# Substitutions in an antibody Fv directed at transcription elongation factor A protein 1-like

The target is transcription elongation factor A protein 1-like, from Euteleostomi, and the sequence may represent a single domain. The site is a mostly helical surface that mixes basic and hydrophobic side chains.

Target sequence: MAKNQEVEYIAKKLDKMVHKKNTDGALDLLRELKNIKMSLETLQSTRVGMSVNAVRKHSSEEEVQTLAKVLIKSWKKLLDGAEGKPEEKEKKNEDSPVRSSSTSKGSDSTEKRSVAH

Starting Fv: VH: QVQLVQSGAEVKKPGASVKVSCKASGYTFTNHFLNWVRQATGQGLEWMGWMLIDTGLTGYAQKFQGRVTMTRNTSISTAYMELSSLRSEDTAVYYCARELPVTVSGDSFAMDVWGQGTTVTVSS VL: QSVLTQPPSVSAAPGQKVTISCSGSSSNIGKNIVYWYQQLPGTAPKLLIYSNNKRPSGIPDRFSGSKSGTSATLGITGLQTGDEADYYCGTGDSSFGPEVVFGGGTKLTVL

Folding the sequences together gives this model.
């Protein structure tokens, strides 16, 4: 089974668990995801990050919530594309409330001179 | 530029249903969770549920389970909340609110963009 | 009766400092990230603090957040008349599935 297909299958199972309001077995699926060497292409095409986050939102089990957070954080590093993460500002434009709807400094209140360092 | 624009005020009788719409613009609608929150006059905020827009998965607050239905139409970037069996205590302003991605917030419930609110009045 | 407890009101003079407390339990604040919302009169809530202590773009650094144990605190320094609003804390509650719980709100008056 291609790596994308395996990850899509896991995502679909996680989604079904949330739909049925029963996440028994979710921890095992999250552990399977942790053992897969995730690529940016697979992450974007399968959107498994959304499925993992939905399980995190549904489950009251601390282990499930913790592992889901770990996975999402590790995949964020992959989405950022580089060690060092030097240009993270561009990534936050769309996610931050009004902070930088077009550029990282366009919506900054004190503009320019204030943030040299 | 990022906006959530909600449908207009509604006046309903007890026992009826209301369906509030929430149209998103300025961002990729399917990349976010969306929440519904209501506020009665002079009262605090009350969470009703979340939807993962991409898949249509929902989680409803226990108080509203069985009365609330959240749906969406991704082709027009619009979400809907329907509340049935209305009572006078359902009189409130209803908000839709977009979540920050968990990769930014580190937790899944921070709501960074809110609609303007839709007033629903339930009276006999 | 809100799950998270906030004082109903606080007040201080322009330029002064105020803090707003938010008390919860081990199933909510104790396990989960706290956010704060500002609601100006007649408007929708606005995200003020996320991830316990982080500010969205456009929120000045005189707003601060902290969390310790089962309690959280919003701090506001250099008070301005435009800060008059209702302030709400919010967090997840992990007890019985995915619920968002809010404090009852605190009305800030700048005298």
């Amino acid at each position: 089974m291609a790596k994308n297909q395996e990850v899509e299958y896991i995502a679909k199972k996680l989604d079904k668990m949330v739909h049925k309001k029963n996440t028994d077995g979710a921890l095992d699926l999250l552990r399977e995801l942790k053992n897969i060497k995730m690529s940016l292409e697979t992450l974007q095409s399968t959107r498994v990050g959304m499925s993992v986050n939905a399980v995190r939102k549904h489950s009251s089990e601390e282990e499930v919530q913790t592992l889901a957070k770990v996975l999402i954080k590790s995949w964020k590093k992959l989405l950022d594309g580089a060690e060092g993460k030097p240009e993270e500002k561009e990534k936050k434009n769309e996610d931050s409330p009004v902070r930088s709807s077009s550029t990282s400094k366009g919506s900054d209140s004190t503009e320019k001179r204030s943030v040299a360092h | 530029q990022v906006q959530l624009v909600q449908s207009g005020a509604e006046v309903k009788k007890p026992g009826a249903s209301v369906k509030v719409s929430c149209k998103a613009s300025g961002y990729t609608f399917t990349n976010h969770f969306l929440n519904w929150v209501r506020q009665a006059t002079g009262q605090g905020l009350e969470w009703m549920g979340w939807m993962l827009i991409d898949t249509g998965l929902t989680g409803y607050a226990q108080k509203f389970q069985g009365r609330v239905t959240m749906t969406r139409n991704t082709s027009i970037s619009t979400a809907y909340m329907e509340l049935s069996s209305l009572r006078s205590e359902d009189t409130a302003v209803y908000y839709c609110a977009r979540e920050l991605p968990v990769t930014v917030s580190g937790d899944s419930f921070a709501m960074d963009v809110w609609g303007q609110g839709t007033t629903v009045t339930v009276s006999s | 009766q809100s799950v998270l407890t906030q004082p109903p009101s606080v007040s201080a003079a322009p330029g002064q400092k105020v803090t707003i407390s938010c008390s919860g339990s081990s199933s909510n604040i104790g396990k989960n990230i706290v956010y704060w919302y500002q609601q100006l009169p007649g408007t929708a809530p606005k995200l003020l603090i996320y991830s316990n202590n982080k500010r969205p773009s456009g929120i000045p650094d005189r707003f601060s957040g902290s969390k310790s144990g089962t309690s959280a605190t919003l701090g506001i320094t250099g008070l301005q008349t435009g800060d008059e609003a209702d302030y709400y804390c919010g967090t997840g509650d992990s007890s019985f599935g995915p619920e968002v719980v809010f404090g009852g709100g605190t009305k800030l008056t700048v005298l």

All structures and binding effects are computed and await experimental testing. Numbering is sequential within each chain and follows no antibody scheme. Binder residues are labelled VH or VL, and unlabelled residues belong to the target.

## 1. VH valine 102 to phenylalanine

In the starting design, VH Val102 of CDR-H3 rests against target Asn53 and Ile72. After its substitution to phenylalanine, the binder is predicted to gain affinity. The pose shifts and the ring meets Leu43, Gly49 and Ile72, probably burying more hydrophobic surface. This candidate becomes the running best.

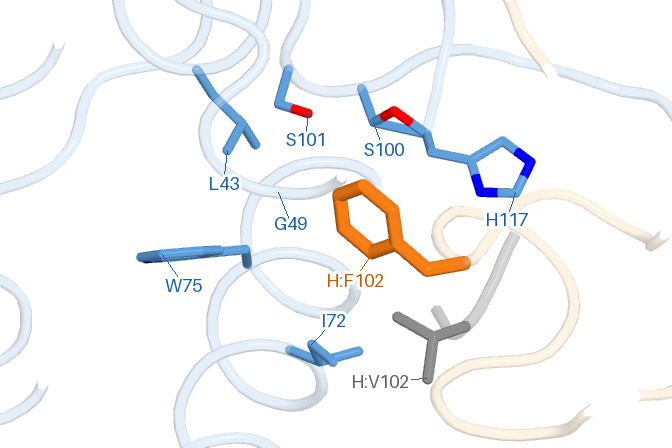
VH valine 102 (gray) to phenylalanine (orange), with target residues including Leu43, Gly49 and Ile72 in blue. Dashes in these pictures mark polar contacts in a single prediction; only those that persist from model to model count as bonds in the text.

## 2. VH asparagine 31 to tyrosine and tryptophan 50 to aspartate

VH Asn31 in CDR-H1 hydrogen-bonds to Arg47, and VH Trp50 in CDR-H2 lies against Ala54 and Lys57. For this variant, predicted binding deteriorates sharply. VH Asp50 forms a salt bridge with Lys57 and a hydrogen bond with His58, but VH Tyr31 only grazes Met50, and the CDR-H1 hydrogen bonds to Arg47 disappear. The new polar contacts apparently cannot offset the losses, though neither substitution is tested alone.

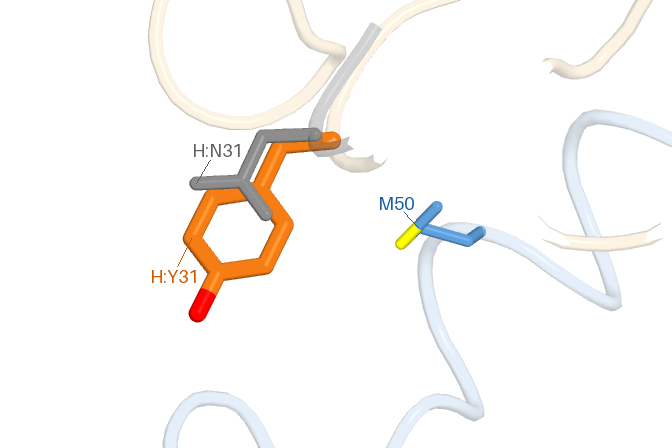
VH asparagine 31 to tyrosine beside Met50, with the earlier binder overlaid on the new pose.

## 3. VH phenylalanine 33 to isoleucine and aspartate 107 to tyrosine

VH Phe33 in CDR-H1 contacts Asn53, Ala54 and Lys57. VH Asp107 in CDR-H3 touches Arg56, Lys69 and Ile72, with a backbone hydrogen bond to Arg56. With both substitutions, modelled binding goes down steeply. The Fv cannot be placed reliably, so lost aromatic packing and lost negative charge are only possible causes.

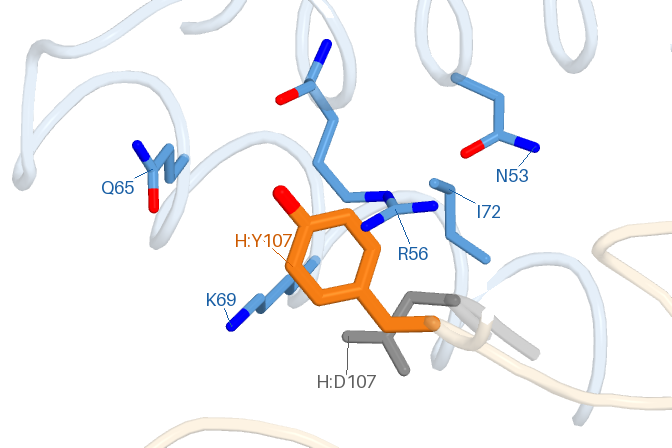
VH aspartate 107 to tyrosine, overlaid on the earlier pose near Arg56, Lys69 and Ile72.

## 4. VH proline 101 to leucine

VH Pro101 in CDR-H3 just brushes Ser96. The expected effect of leucine on affinity is detrimental. The new side chain finds no lasting partner, and the contacts do not explain the loss. Proline may help by restricting the shape of the loop.

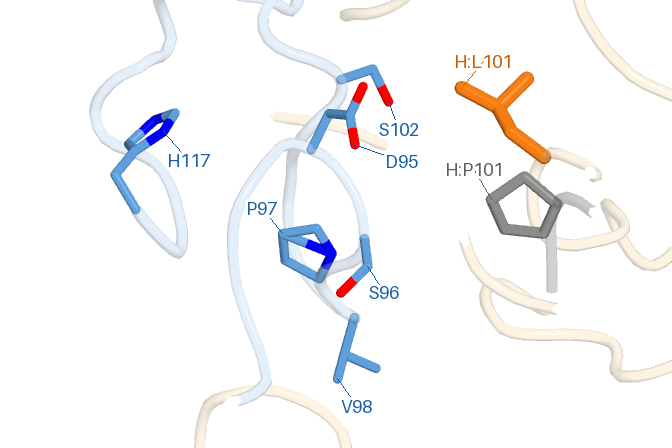
VH proline 101 to leucine near Asp95, Ser96 and Pro97.

## 5. VH phenylalanine 102 to isoleucine and VL serine 94 to valine

VH Phe102 covers Leu43, Gly49 and Ile72, while VL Ser94 in CDR-L3 hydrogen-bonds to Gln65. Placed in the running best, the pair is predicted to be strongly unfavorable to binding. VH Ile102 lies against a different patch, at Tyr9, Lys12 and Lys13. VL Val94 has no hydroxyl to offer Gln65, and VL Lys31 and VL Asn32 lose their hydrogen bonds to Lys69. Either substitution could be responsible.

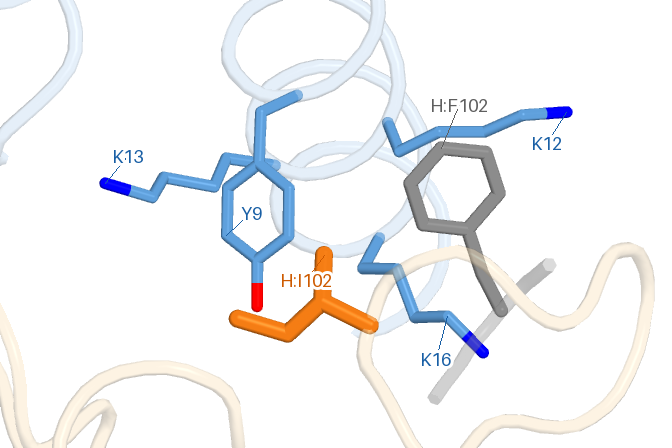
VH phenylalanine 102 to isoleucine near Tyr9, Lys12 and Lys13, with the earlier binder overlaid on the new pose.

## 6. VH aspartate 54 to tyrosine

VH Asp54 in CDR-H2 forms a salt bridge with Arg47. After the substitution, the binder is expected to show rough parity in affinity with the running best. Tyrosine leans against Arg47, which may compensate for losing both the salt bridge and the backbone hydrogen bond from VH Thr30. Aspartate is retained.

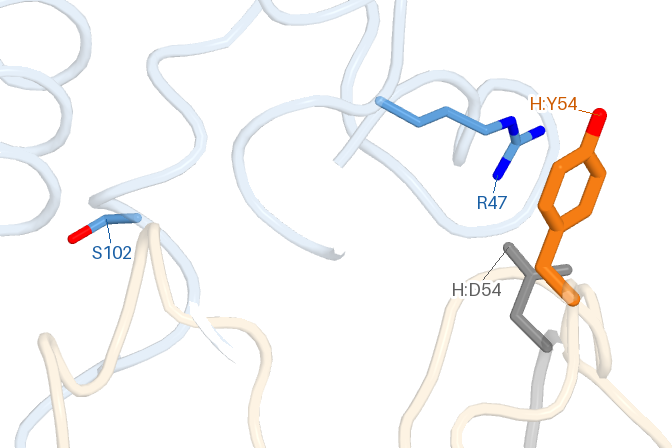
VH aspartate 54 to tyrosine beside Arg47.

## 7. VH leucine 100 to asparagine and aspartate 107 to tryptophan

VH Leu100 in CDR-H3 has no persistent target contact, whereas VH Asp107 meets Arg56, Lys69 and Ile72. For this variant, computed binding deteriorates greatly, and no dependable pose emerges. Both candidates with an aromatic residue at VH 107 fare badly, suggesting that a small acid suits these basic neighbors, but each carries a second substitution.

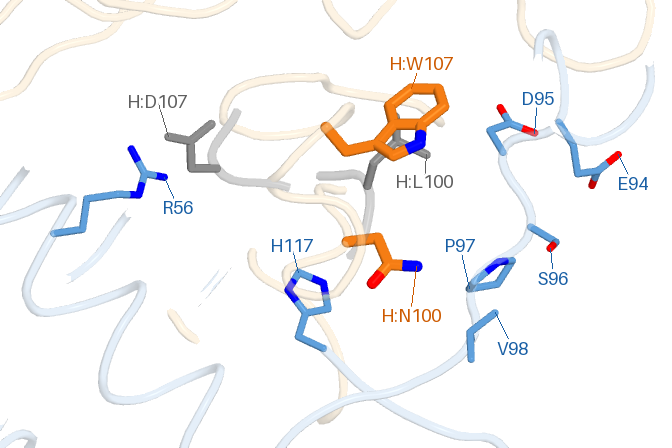
VH leucine 100 to asparagine and aspartate 107 to tryptophan, overlaid on the earlier pose near Arg56, Glu94 and Asp95.

## 8. VL tyrosine 50 to leucine

The framework residue VL Tyr50 does not consistently touch the target. With leucine here, predicted binding goes down. Leucine makes no stable contact either, so the cause may be indirect, such as altered support for nearby loops.

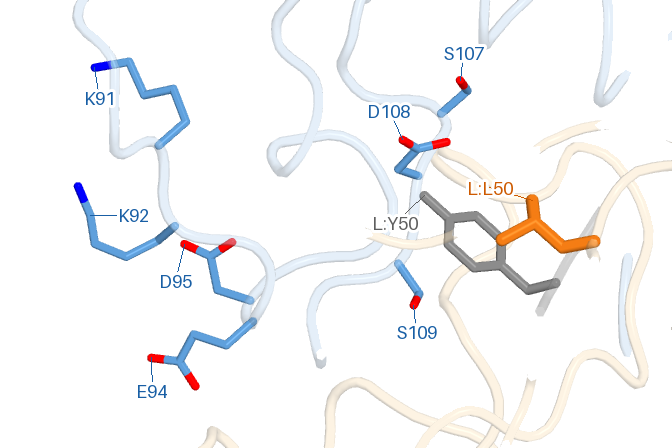
VL tyrosine 50 to leucine near Lys91, Lys92, Glu94 and Asp95.

## 9. VH phenylalanine 109 to aspartate

VH Phe109 in CDR-H3 sits against Lys57. The modelled effect of aspartate on affinity is beneficial. The carboxylate forms salt bridges with both Arg56 and Lys57, and probably complements this basic pair better than a neutral ring does. This candidate, which also carries VH Phe102, becomes the running best.

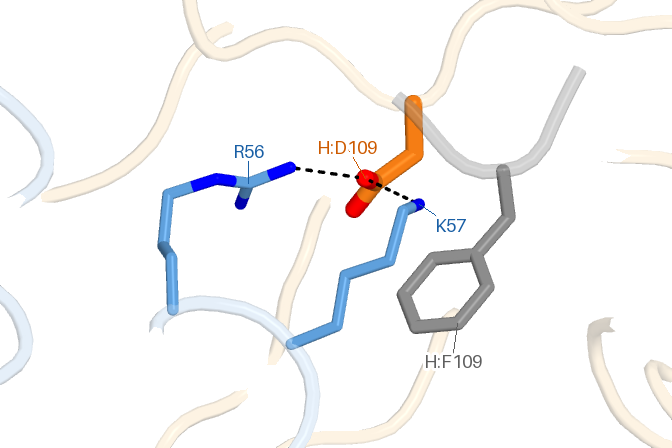
VH phenylalanine 109 to aspartate beside Arg56 and Lys57.

## 10. VH leucine 100 to isoleucine

VH Leu100 still has no regular partner on the target. Isoleucine, when placed in the running best, seems inconsequential for predicted binding. It also stays out of contact, and although VH Asp107 loses touch with Ile72, the loop appears to tolerate either isomer. Leucine is kept.

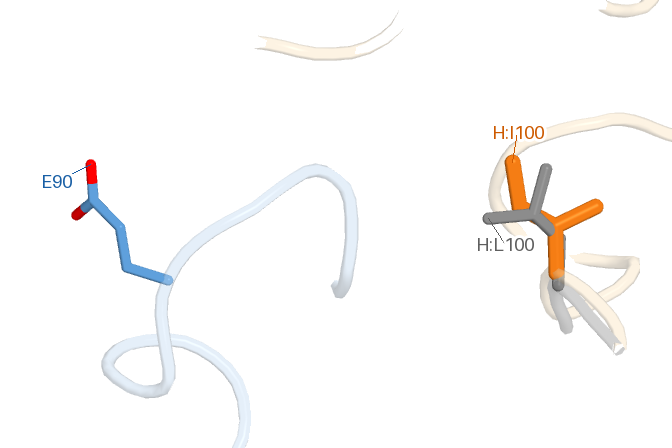
VH leucine 100 to isoleucine, shown with Glu90.

## 11. VH phenylalanine 102 to valine and threonine 103 to leucine

In CDR-H3, VH Phe102 now contacts Leu43, Gly49, Ile72 and Leu79, and VH Thr103 also touches Leu79. After both substitutions, the binder shows a predicted gain in affinity, and this candidate becomes the running best.

In a different pose, VH Val102 meets Met50, Asn53 and Ile72, while VH Leu103 reaches Trp75. Phenylalanine outperforms valine in candidate 1, so the preference at VH 102 probably depends on context. The smaller residue may let leucine settle against the indole of Trp75, but the two contributions are not separated.

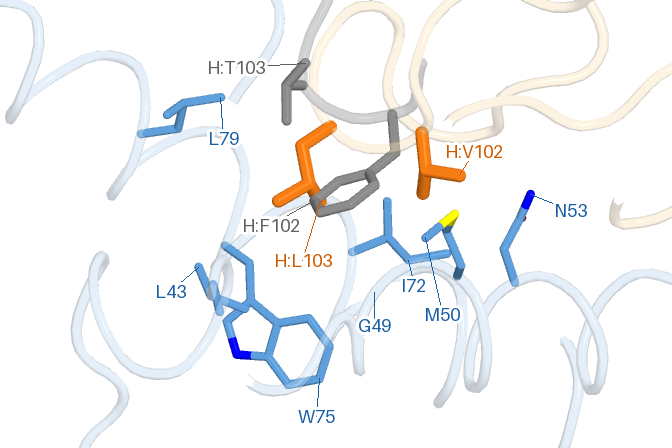
VH phenylalanine 102 to valine and threonine 103 to leucine near Met50, Ile72, Trp75 and Leu79, with the earlier binder overlaid on the new pose.

## 12. VH threonine 58 to arginine

VH Thr58 in CDR-H2 makes a backbone hydrogen bond to Lys21. For the arginine variant, binding is expected to persist essentially unchanged. The bond is lost without replacement, which suggests that it contributes little. Threonine stays.

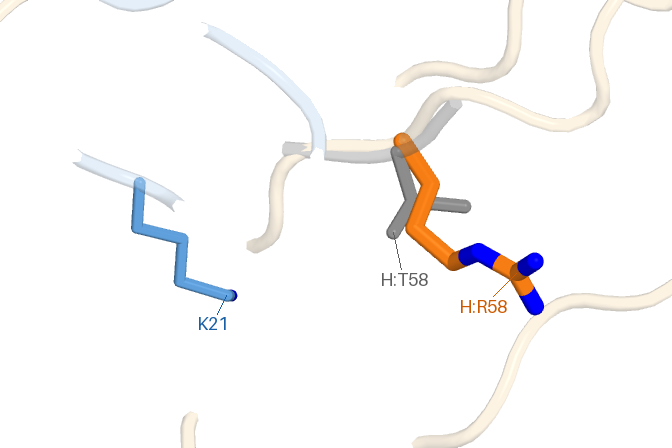
VH threonine 58 to arginine near Lys21.

## 13. VH phenylalanine 33 to isoleucine

VH Phe33 now spans Met50, Asn53, Ala54 and Lys57. With isoleucine as the only change, computed binding falls sharply. VH Ile33 reaches just Lys57, VH Trp50 loses Ala54, and VH Thr30 and VH Asn31 release Arg47. The ring thus appears to seat its neighbors against the target, and its loss could suffice to explain candidate 3.

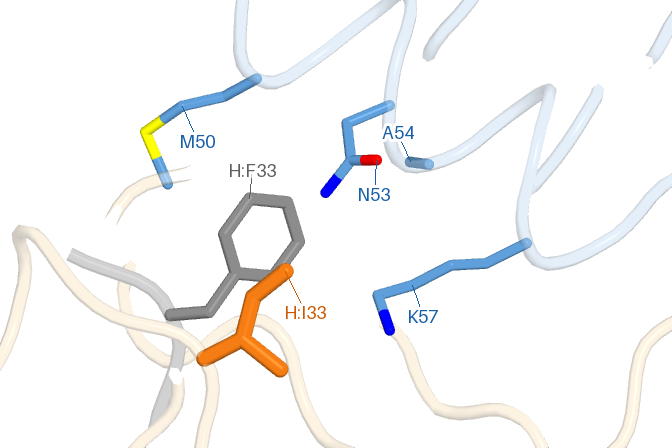
VH phenylalanine 33 to isoleucine with Met50, Asn53, Ala54 and Lys57.

## 14. VL proline 98 to methionine

VL Pro98 in CDR-L3 lies along Lys57, His58, Ser59 and Ser60. No appreciable effect on affinity is expected from methionine. It keeps Lys57 and exchanges the other contacts for Gln65, apparently an even trade. Proline is retained.

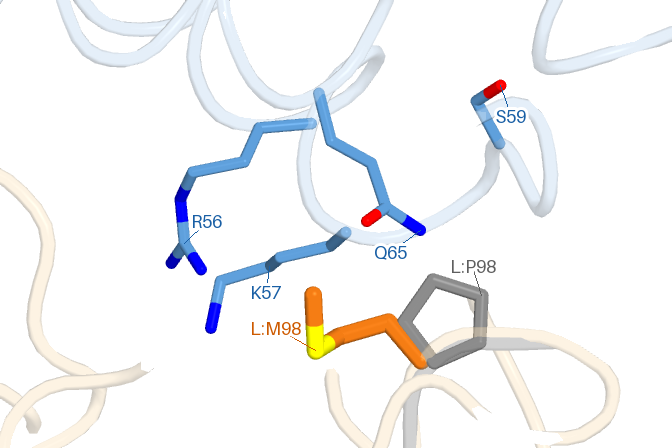
VL proline 98 to methionine near Lys57, Ser59 and Gln65, with the earlier binder overlaid on the new pose.

## 15. VL asparagine 32 to aspartate and proline 98 to isoleucine

VL Asn32 in CDR-L1 hydrogen-bonds to Lys69, and VL Pro98 contacts Lys57 through Ser60. Placed in the running best, the pair seems to matter little for modelled binding. VL Asp32 forms a salt bridge with Lys69, and VL Ile98 meets Arg56, Lys57 and Gln65. The cost of desolvating the new charge may cancel its benefit, or the substitutions may offset each other. Neither is carried forward.

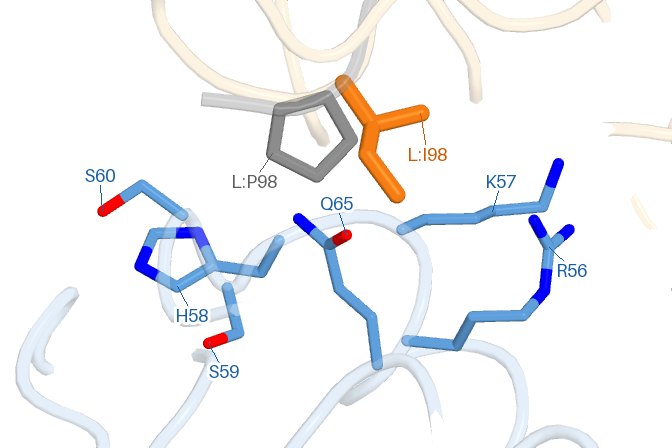
VL proline 98 to isoleucine near Arg56, Lys57 and Gln65.

## The best design and what the target favors

Candidate 11 ranks highest, with a confidently modelled interface and far better predicted binding than the start. Its net substitutions are VH threonine 103 to leucine and VH phenylalanine 109 to aspartate.

Final Fv: VH: QVQLVQSGAEVKKPGASVKVSCKASGYTFTNHFLNWVRQATGQGLEWMGWMLIDTGLTGYAQKFQGRVTMTRNTSISTAYMELSSLRSEDTAVYYCARELPVLVSGDSDAMDVWGQGTTVTVSS VL: QSVLTQPPSVSAAPGQKVTISCSGSSSNIGKNIVYWYQQLPGTAPKLLIYSNNKRPSGIPDRFSGSKSGTSATLGITGLQTGDEADYYCGTGDSSFGPEVVFGGGTKLTVL

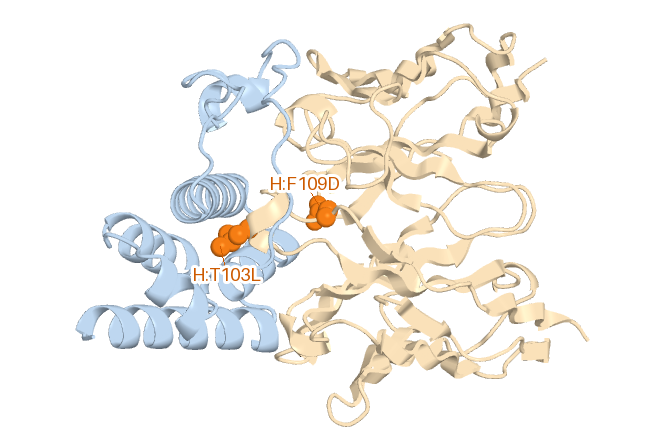
The final complex, with the target in pale blue, the binder in pale orange and side chains that differ from the start as orange spheres.

The predictions favor a binder that meets the basic residues with acids and the nonpolar patches with hydrophobic side chains. VH Asp109 pairs with Arg56 and Lys57, supported by VH Glu99 at Lys57 and VH Asp107 beside Arg56 and Lys69. The aromatic VH Phe33, alongside VH Trp50, covers the helix around Ala54. VH 102 and 103 are best chosen together, with valine and leucine reaching Met50, Ile72 and Trp75. Hydrogen bonds from CDR-H1 to Arg47 and from CDR-L1 to Lys69 add polar anchors.

VH 54, VH 58 and VL 98 tolerate the replacements tried, as VH 100 does isoleucine. The predictions disfavor isoleucine at VH 33, and leucine in place of VH Pro101 or VL Tyr50, even though the latter two have little direct contact with the target. On the weaker evidence of paired substitutions, they also argue against aspartate at VH 50 and bulky aromatics at VH 107.